# Mutating a minibinder against a CENP-V/GFA domain

A tryptophan, set in a loop just beyond a run of prolines and glycines, marked the binding site on this target, a CENP-V/GFA domain-containing protein from leotiomyceta. The site also took in neighboring strands and their mix of hydrophobic and charged side chains. All structures and outcomes described here came from computational prediction, and none was measured.

Target sequence: MEGRCQCGLIRFTTPTPKPKAIYVCHCTECRHQSSSTHGMTAVFPWFKLEPPYPGAIGVYSRPNPHGRTDGYFCTKCGSRLIHCPVSHTGEPAKLLSVKSGCLDGMTKEMLRSAVHIWTKSAVVDIPDGVEQYEEEPPGGDWSFDEE

Starting 71-residue binder: GFDEALDEFLEMGEDIDAKKAAELLKEMQEEQPSINFDNFIEEYEELAEEGDQEGEQKVYRRVIAPLFHPV

Folding the sequences together gives this model.
Amino acid sequence: MEGRCQCGLIRFTTPTPKPKAIYVCHCTECRHQSSSTHGMTAVFPWFKLEPPYPGAIGVYSRPNPHGRTDGYFCTKCGSRLIHCPVSHTGEPAKLLSVKSGCLDGMTKEMLRSAVHIWTKSAVVDIPDGVEQYEEEPPGGDWSFDEE
Amino acid sequence: GFDEALDEFLEMGEDIDAKKAAELLKEMQEEQPSINFDNFIEEYEELAEEGDQEGEQKVYRRVIAPLFHPV
């Protein structure tokens, strides 16, 4: 899929034509990060962004129990483009997430298959029939030092 | 080890092998005992008996969700 920031300075092509998953996160942090009612991401195999010059891409990092998440944004227009999980040893995950609004090829069919998470914090109605969870999806715990 | 099992699991695409998926989750949990994948493992073991590819992909999306939060 083709993607770009708002101003077009940063452009990229995803390594696969379809994402492995799409998430719509309604948590407060995703609302603040996206300046929107929710954050929406599409998961792809890891790939490197290629800036046209040094400093065209900025990074905002957030710690988490698994290590950190690096958020890449265009320094010219501010568009957040990619969130990359990084382990506590500094190894990037084999997958990353692209902010779905940056992709030209998103379809209504893809969005109907999206997983809605943190719906307890939602400020918009959740469409009927979509897979949804009040917090993170149940069934597992990834934290080594959770609590 | 854990990193190899995680990499194999993440690289599964549209053709999920539910039996292999359960084995990889068990290996990850054995290597890192603070992880709890018991429910996902049970779901994949049941899906391996049924051959439900759509169900297998839904479990996959639930497993990987915490890696991509916060988004």

At the outset, the binder's first helix lay against target K94, L95 and W142, and its third helix met target P138 to G140. Its fourth helix reached target Y23, P137 and W142 before ending in a short tail. Each mutant was made from the best design so far and compared with it.

## F37R/R61M

F37R/R61M was predicted to be highly damaging. Binder F37, in a loop, had rested on target W142, while R61 in helix 4 had touched target A21 and V115 and made a backbone hydrogen bond with Y23. The mutant could not be placed reliably on the target, and either substitution may have been responsible.

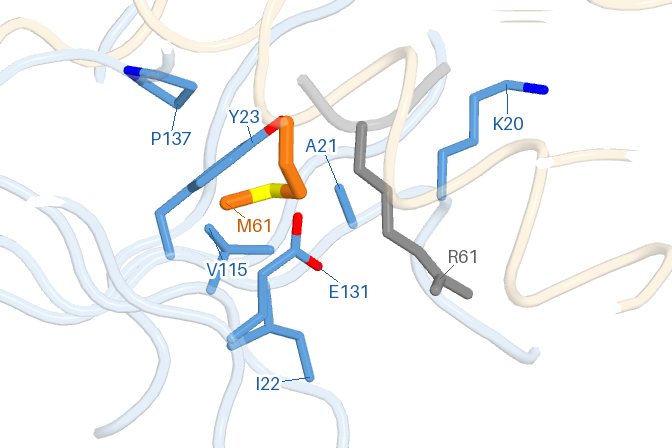
R61M overlaid on the earlier pose, with the old side chain gray, the new one orange, and target residues including A21, Y23 and V115 blue. Throughout, dashed lines are the polar contacts of just the one model drawn; some don't hold up in repeat predictions, and the text doesn't count them.

## A65F/H69M

A65F/H69M was computed to be favorable, and both mutations were carried forward. In helix 4, alanine had reached only target Y23 and P137, whereas phenylalanine also met I117 and E136. In the binder's tail, position 69 moved from target I117 to P65 and H66. The larger ring plausibly filled spare hydrophobic space, though its contribution could not be separated from the methionine's.

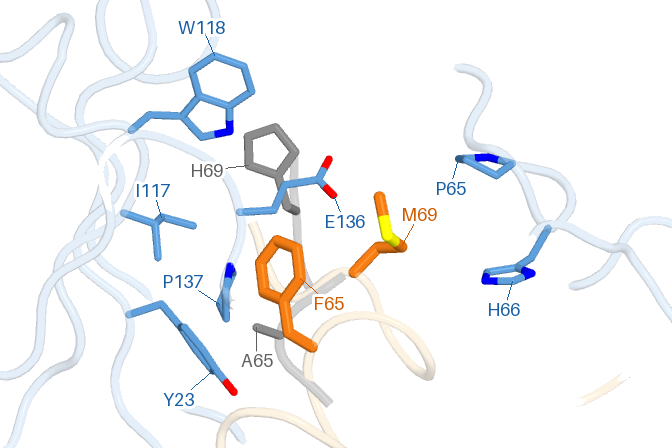
A65F/H69M with target Y23, P65, H66, I117, E136 and P137.

## D7V/F65K

The mutant D7V/F65K was predicted to be severely damaging, and it yielded no dependable pose. Binder D7 in helix 1 had formed a salt bridge with target K94, which valine cannot do. Lysine at 65 would also have brought a charge to the largely nonpolar patch of target Y23, I117 and P137. Either change could have unsettled the interface.

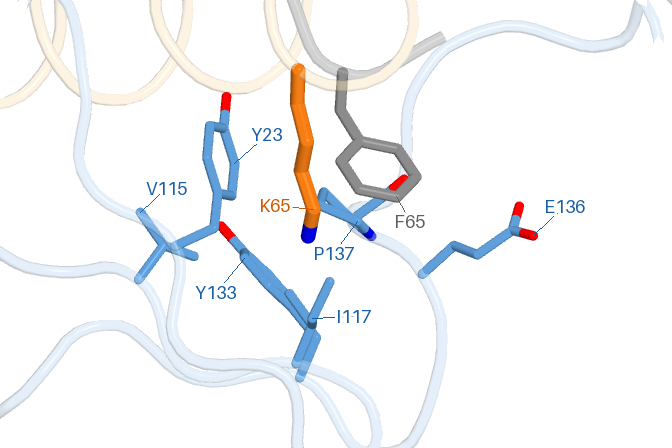
F65K overlaid on the earlier pose, beside target Y23, I117, E136 and P137.

## P33G/Y60W

Together, P33G/Y60W were predicted to be advantageous, giving a new best design so far. Binder loop position 33 made no lasting target contact before or after. In helix 4, Y60 had only grazed target K20, but tryptophan settled against it. A broad indole ring can cover the hydrocarbon part of a lysine, which may explain the gain, although a more flexible loop could also have helped.

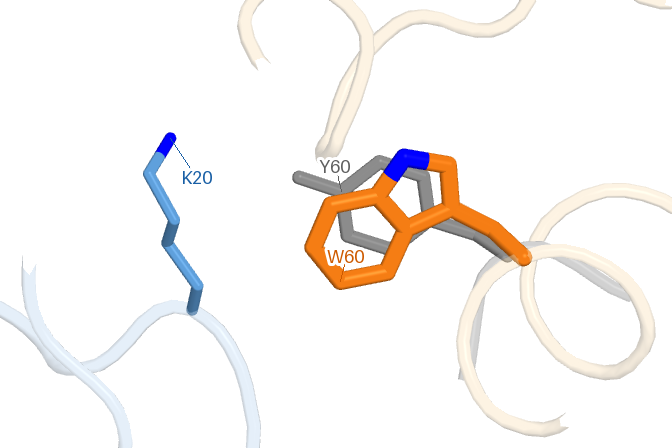
Y60W next to target K20.

## D7E/V71I

D7E/V71I was computed to be unfavorable. Glutamate preserved the salt bridge to target K94, and isoleucine at the binder's end touched target C30 and I117 as well as C25. However, V71's backbone hydrogen bond to target H83 disappeared, as did the one between binder N36 and target D141. The extra packing perhaps failed to repay those losses.

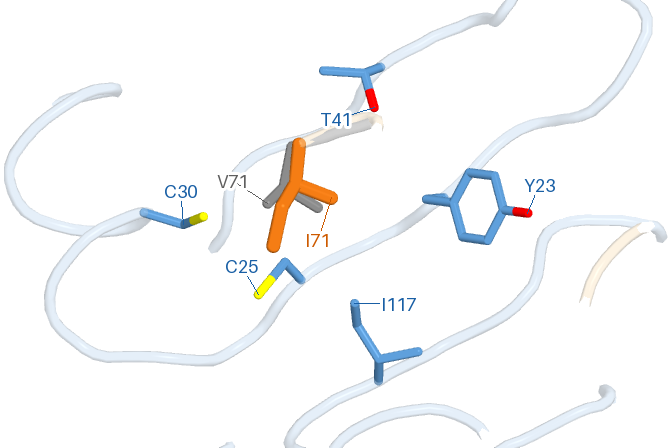
V71I among target C25, C30 and I117.

## R61K/I64R

The helix 4 pair R61K/I64R was predicted to be highly damaging, with no trustworthy placement of the binder. By now binder R61 formed a salt bridge with target E131, and I64 leaned on target Y23. Lysine kept the charge but lacked arginine's reach, while arginine at 64 may have forced a charge into hydrophobic surroundings.

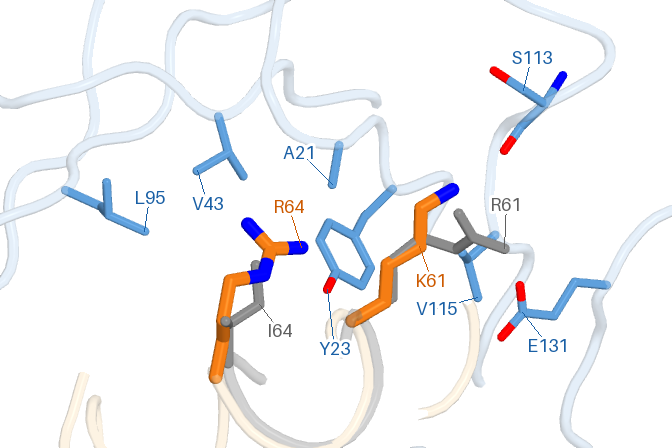
R61K/I64R overlaid on the earlier pose, with target Y23, V43, L95, V115 and E131.

## F40K

On its own, F40K was computed to be strongly unfavorable. The phenylalanine in helix 3 had lain across target P138, G139 and G140, whereas lysine only brushed the first two. Binder R62 also lost its hydrogen bond to the backbone of target P138. Glycines leave the backbone exposed, and a flat ring probably covered this stretch better than a flexible, charged chain.

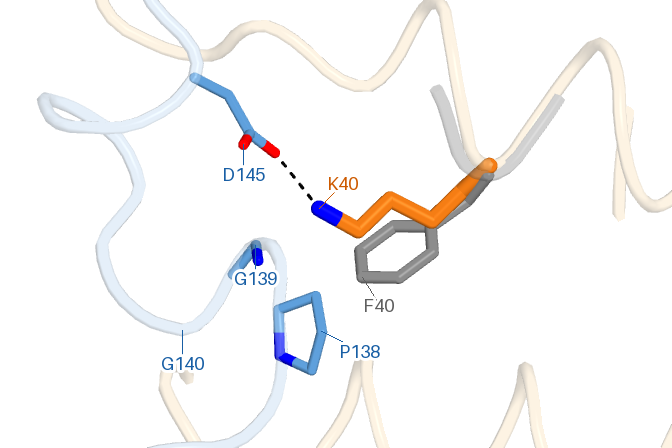
F40K beside target P138, G139 and G140.

## R61N/L67V

R61N/L67V, both in helix 4, was predicted to be damaging. Asparagine retained the backbone hydrogen bond to target Y23 and the contact with V115, but gave up A21 and the E131 salt bridge. Valine at 67 still touched target W142 and added F144. The missing charge pair was a plausible cause, though it was not tested alone.

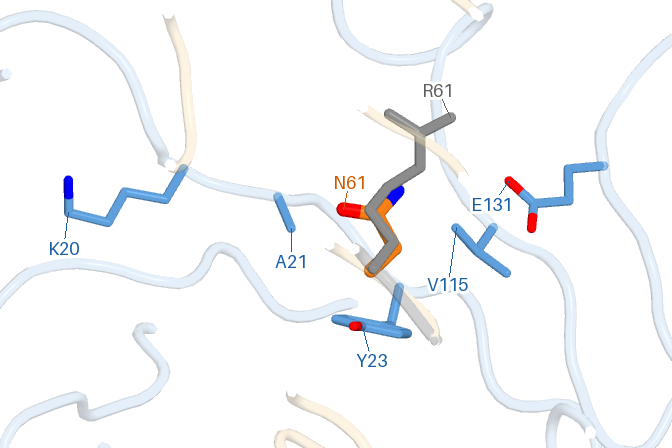
R61N with target A21, Y23, V115 and E131.

## F65V/L67F

The combination F65V/L67F was computed to be unfavorable. Valine at 65 held on to target Y23 but no longer reached I117, E136 or P137, while phenylalanine at 67 met target W142 as leucine had. The binder shifted, and its D7 lost the salt bridge to target K94. A ring at 67 apparently could not stand in for one at 65.

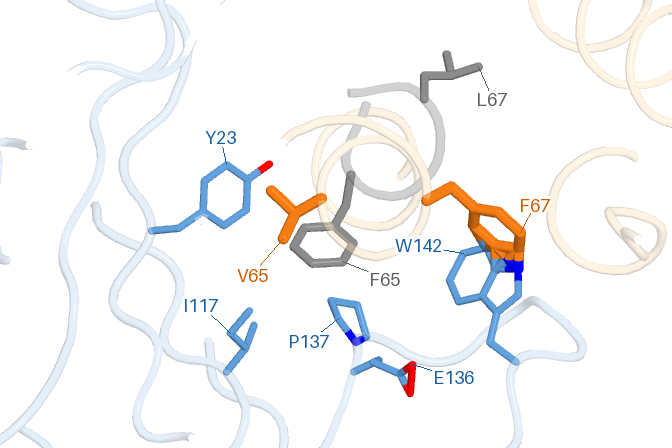
F65V/L67F with target Y23, I117, E136, P137 and W142.

## D17N/N36S

Two loop mutations, D17N/N36S, were predicted to be severely damaging and left the binder's position uncertain. Binder D17 had made no persistent target contact, and N36 had paired backbone to backbone with target D141, as serine could in principle do too. The contacts did not explain this result.

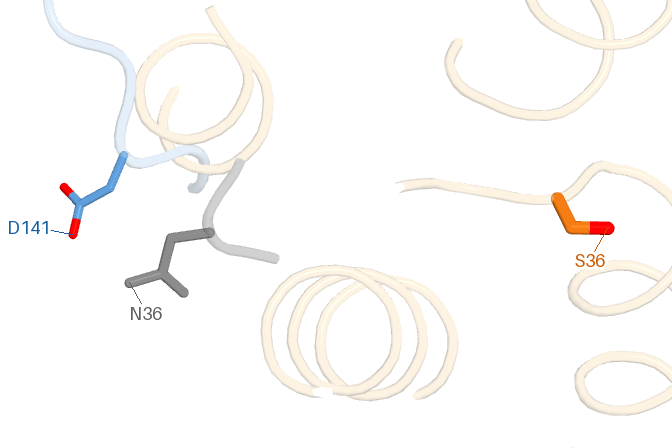
N36S overlaid on the earlier pose, near target D141.

## M69V

M69V was computed to be unfavorable. The tail methionine had rested against target P65, whereas valine made only glancing contact with P85. Elsewhere, the backbone pairing of binder N36 with target D141 was lost. The short, branched side chain probably lacked the reach this position needed.

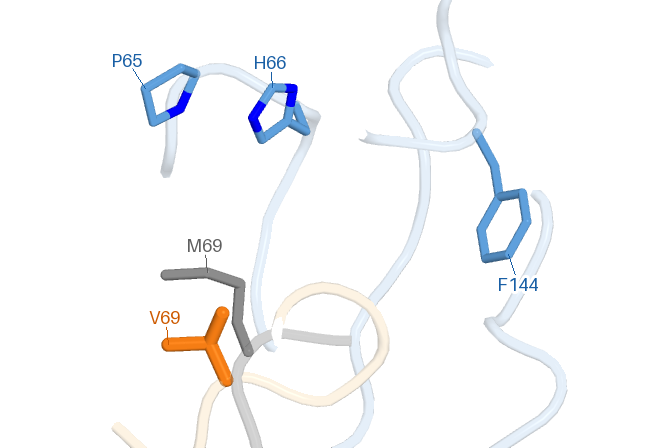
M69V with target P65, H66 and F144.

## M69P/P70I

In the tail, M69P/P70I was predicted to be highly damaging. Position 69 left target P65 and only skimmed T69, H83 and P85. Binder P70 had sat against target Y23 and V43, with a backbone hydrogen bond to T41. Isoleucine kept Y23 but otherwise moved to target C25, C30, I117 and H83, partly where binder V71 had been. Moving the proline seemed to pull the tail out of register.

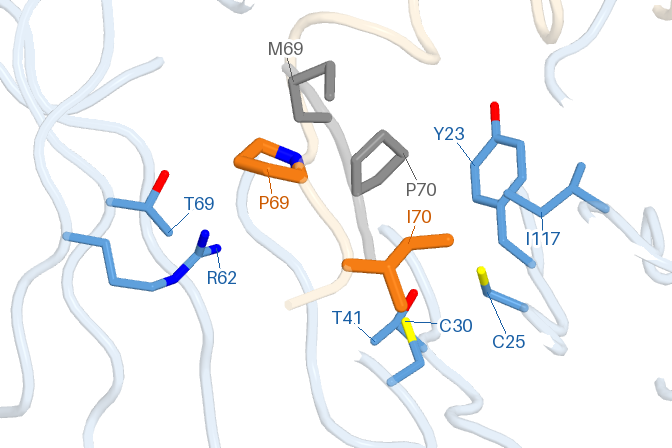
M69P/P70I with the old binder overlaid on the new pose, near target Y23, C25, C30, T41 and I117.

## P70N

The single mutation P70N was computed to be unfavorable. Asparagine abandoned the proline's contacts with target Y23, V43 and T41 and lay against W142 instead. Proline restricts the backbone and offers a small nonpolar ring, and both features may have helped seat the tail on the target's strands.

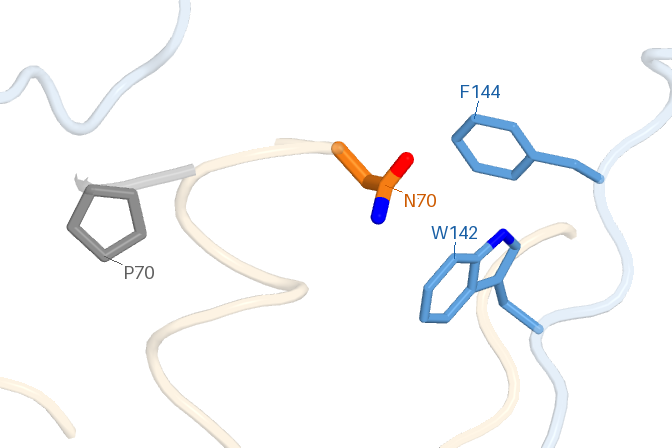
P70N with the old binder overlaid on the new pose, beside target W142 and F144.

## L6A

L6A was predicted to be severely damaging. The leucine in helix 1 had pressed against target K94, but alanine found no stable partner. Binder D7 also lost its salt bridge to that lysine, and L10 lost both its K94 contact and its backbone hydrogen bond to target K20. The leucine's bulk probably helped position this whole face of the helix.

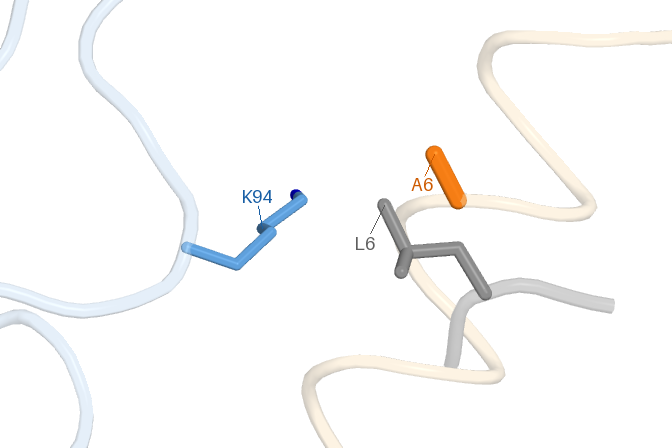
L6A next to target K94.

## P66F

P66F was predicted to be advantageous, and the mutant became the best design so far. The proline in helix 4 had touched target W142 and made a backbone hydrogen bond to target H66. Phenylalanine gave up that bond but spread across target G140, D141 and W142, while binder I64 gained contact with target L95. Broader coverage of the loop likely helped, and removing a proline may also have eased the helix.

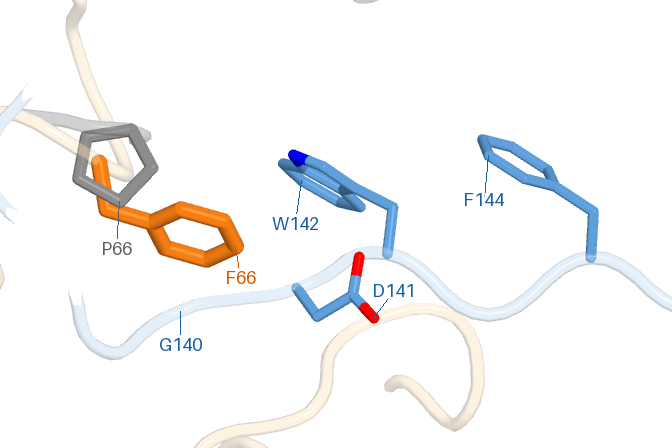
P66F with target G140, D141, W142 and F144.

## K58H/I64D

K58H/I64D was computed to be strongly unfavorable, and no reliable complex emerged. In helix 4, K58 had lain against target E131 and I64 against target L95. Histidine would have removed most of the positive charge beside the glutamate, while aspartate would have faced a nonpolar surface. Burying that acid was a likely cost, but the two effects were not separated.

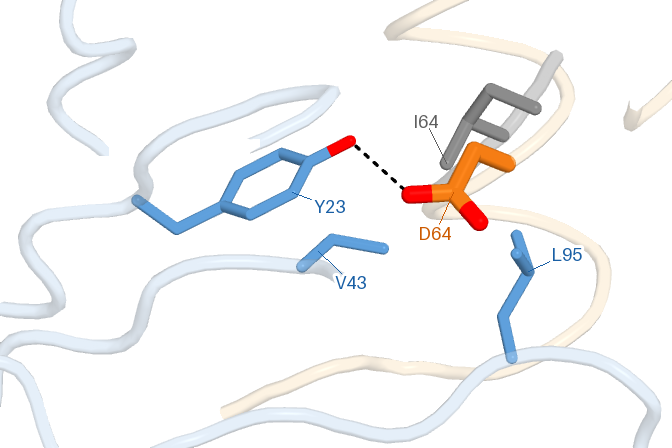
I64D near target Y23, V43 and L95.

## K58W/F65M

The mutant K58W/F65M was predicted to be damaging. Tryptophan still touched target E131, though without a complementary charge. Methionine kept target Y23, I117 and P137 but missed E136, and binder R62 stopped packing against target P138. The lost charge, the lost ring at 65, or both could have mattered.

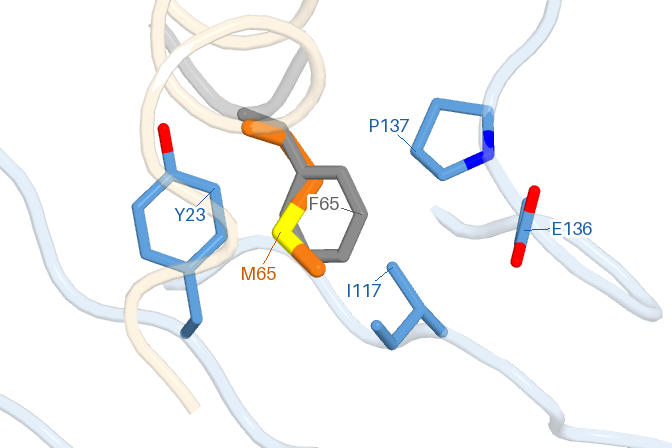
F65M among target Y23, I117, E136 and P137.

## S34E/P70Q

S34E/P70Q was computed to be strongly unfavorable. Loop position 34 kept its backbone pairing with target S143 and added contact with F144. Glutamine at 70, however, lost target Y23, V43, T41 and S97 and scarcely reached N64, while binder V71 came away from target C25, C30 and H83. The displaced tail was the likelier cause, consistent with P70N.

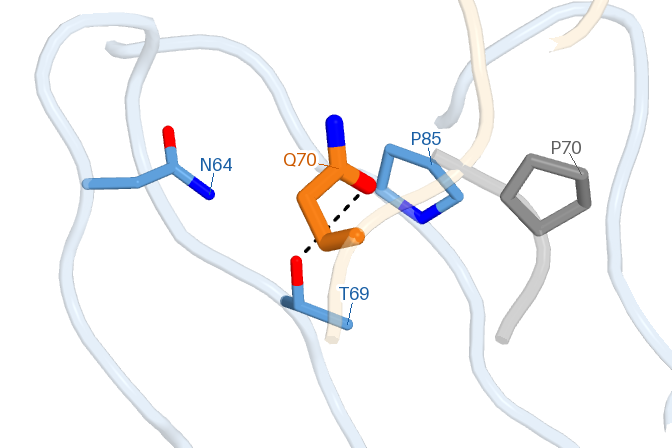
P70Q with the old binder overlaid on the new pose, near target N64, T69 and P85.

## P33G/Y60W/A65F/P66F/H69M

The best design overall carried P33G/Y60W/A65F/P66F/H69M. It was computed to be far more favorable than the start, and its interface was modelled with confidence.

Final binder sequence: GFDEALDEFLEMGEDIDAKKAAELLKEMQEEQGSINFDNFIEEYEELAEEGDQEGEQKVWRRVIFFLFMPV

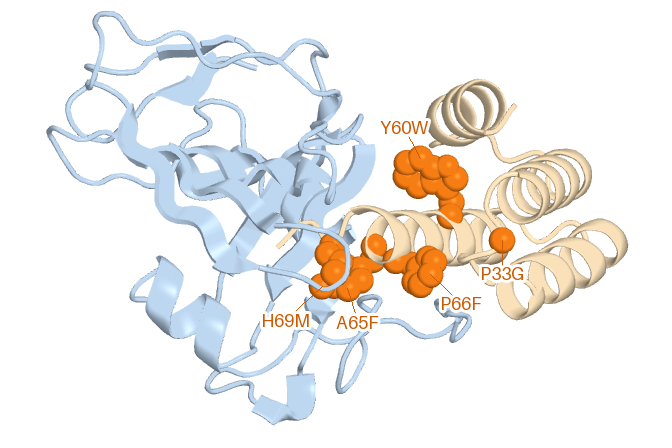
The whole final complex, with the target pale blue, the binder pale orange and the side chains that differ from the start as orange spheres.

## What this target wants from a binder

The predictions favored aromatic side chains on the target's proline- and glycine-rich loop. Binder F40 covered target P138 to G140, and binder F66 covered G140 to W142, each supported by a single mutation. Evidence from paired mutations also pointed to F65 against target Y23, I117 and P137, W60 against target K20, and a hydrophobic residue at 64 near target L95.

Around this core, the favored designs paired binder R61 with target E131 and binder D7 with target K94, with the bulky L6 alongside. They also kept backbone hydrogen bonds from binder S34 and N36 to the target loop. In the tail they preferred a long methionine at 69 and proline at 70, with V71 bonded through its backbone to target H83.

The predictions argued against shortening binder L6 or M69, replacing P70, or putting lysine at 40. With less certainty, because other mutations came along, they also disfavored charges at 64 or 65, smaller side chains at 65, and any of the tested replacements for R61. Added packing was favored on the glycine-rich loop, but not where it came with the loss of the tail's backbone hydrogen bonds.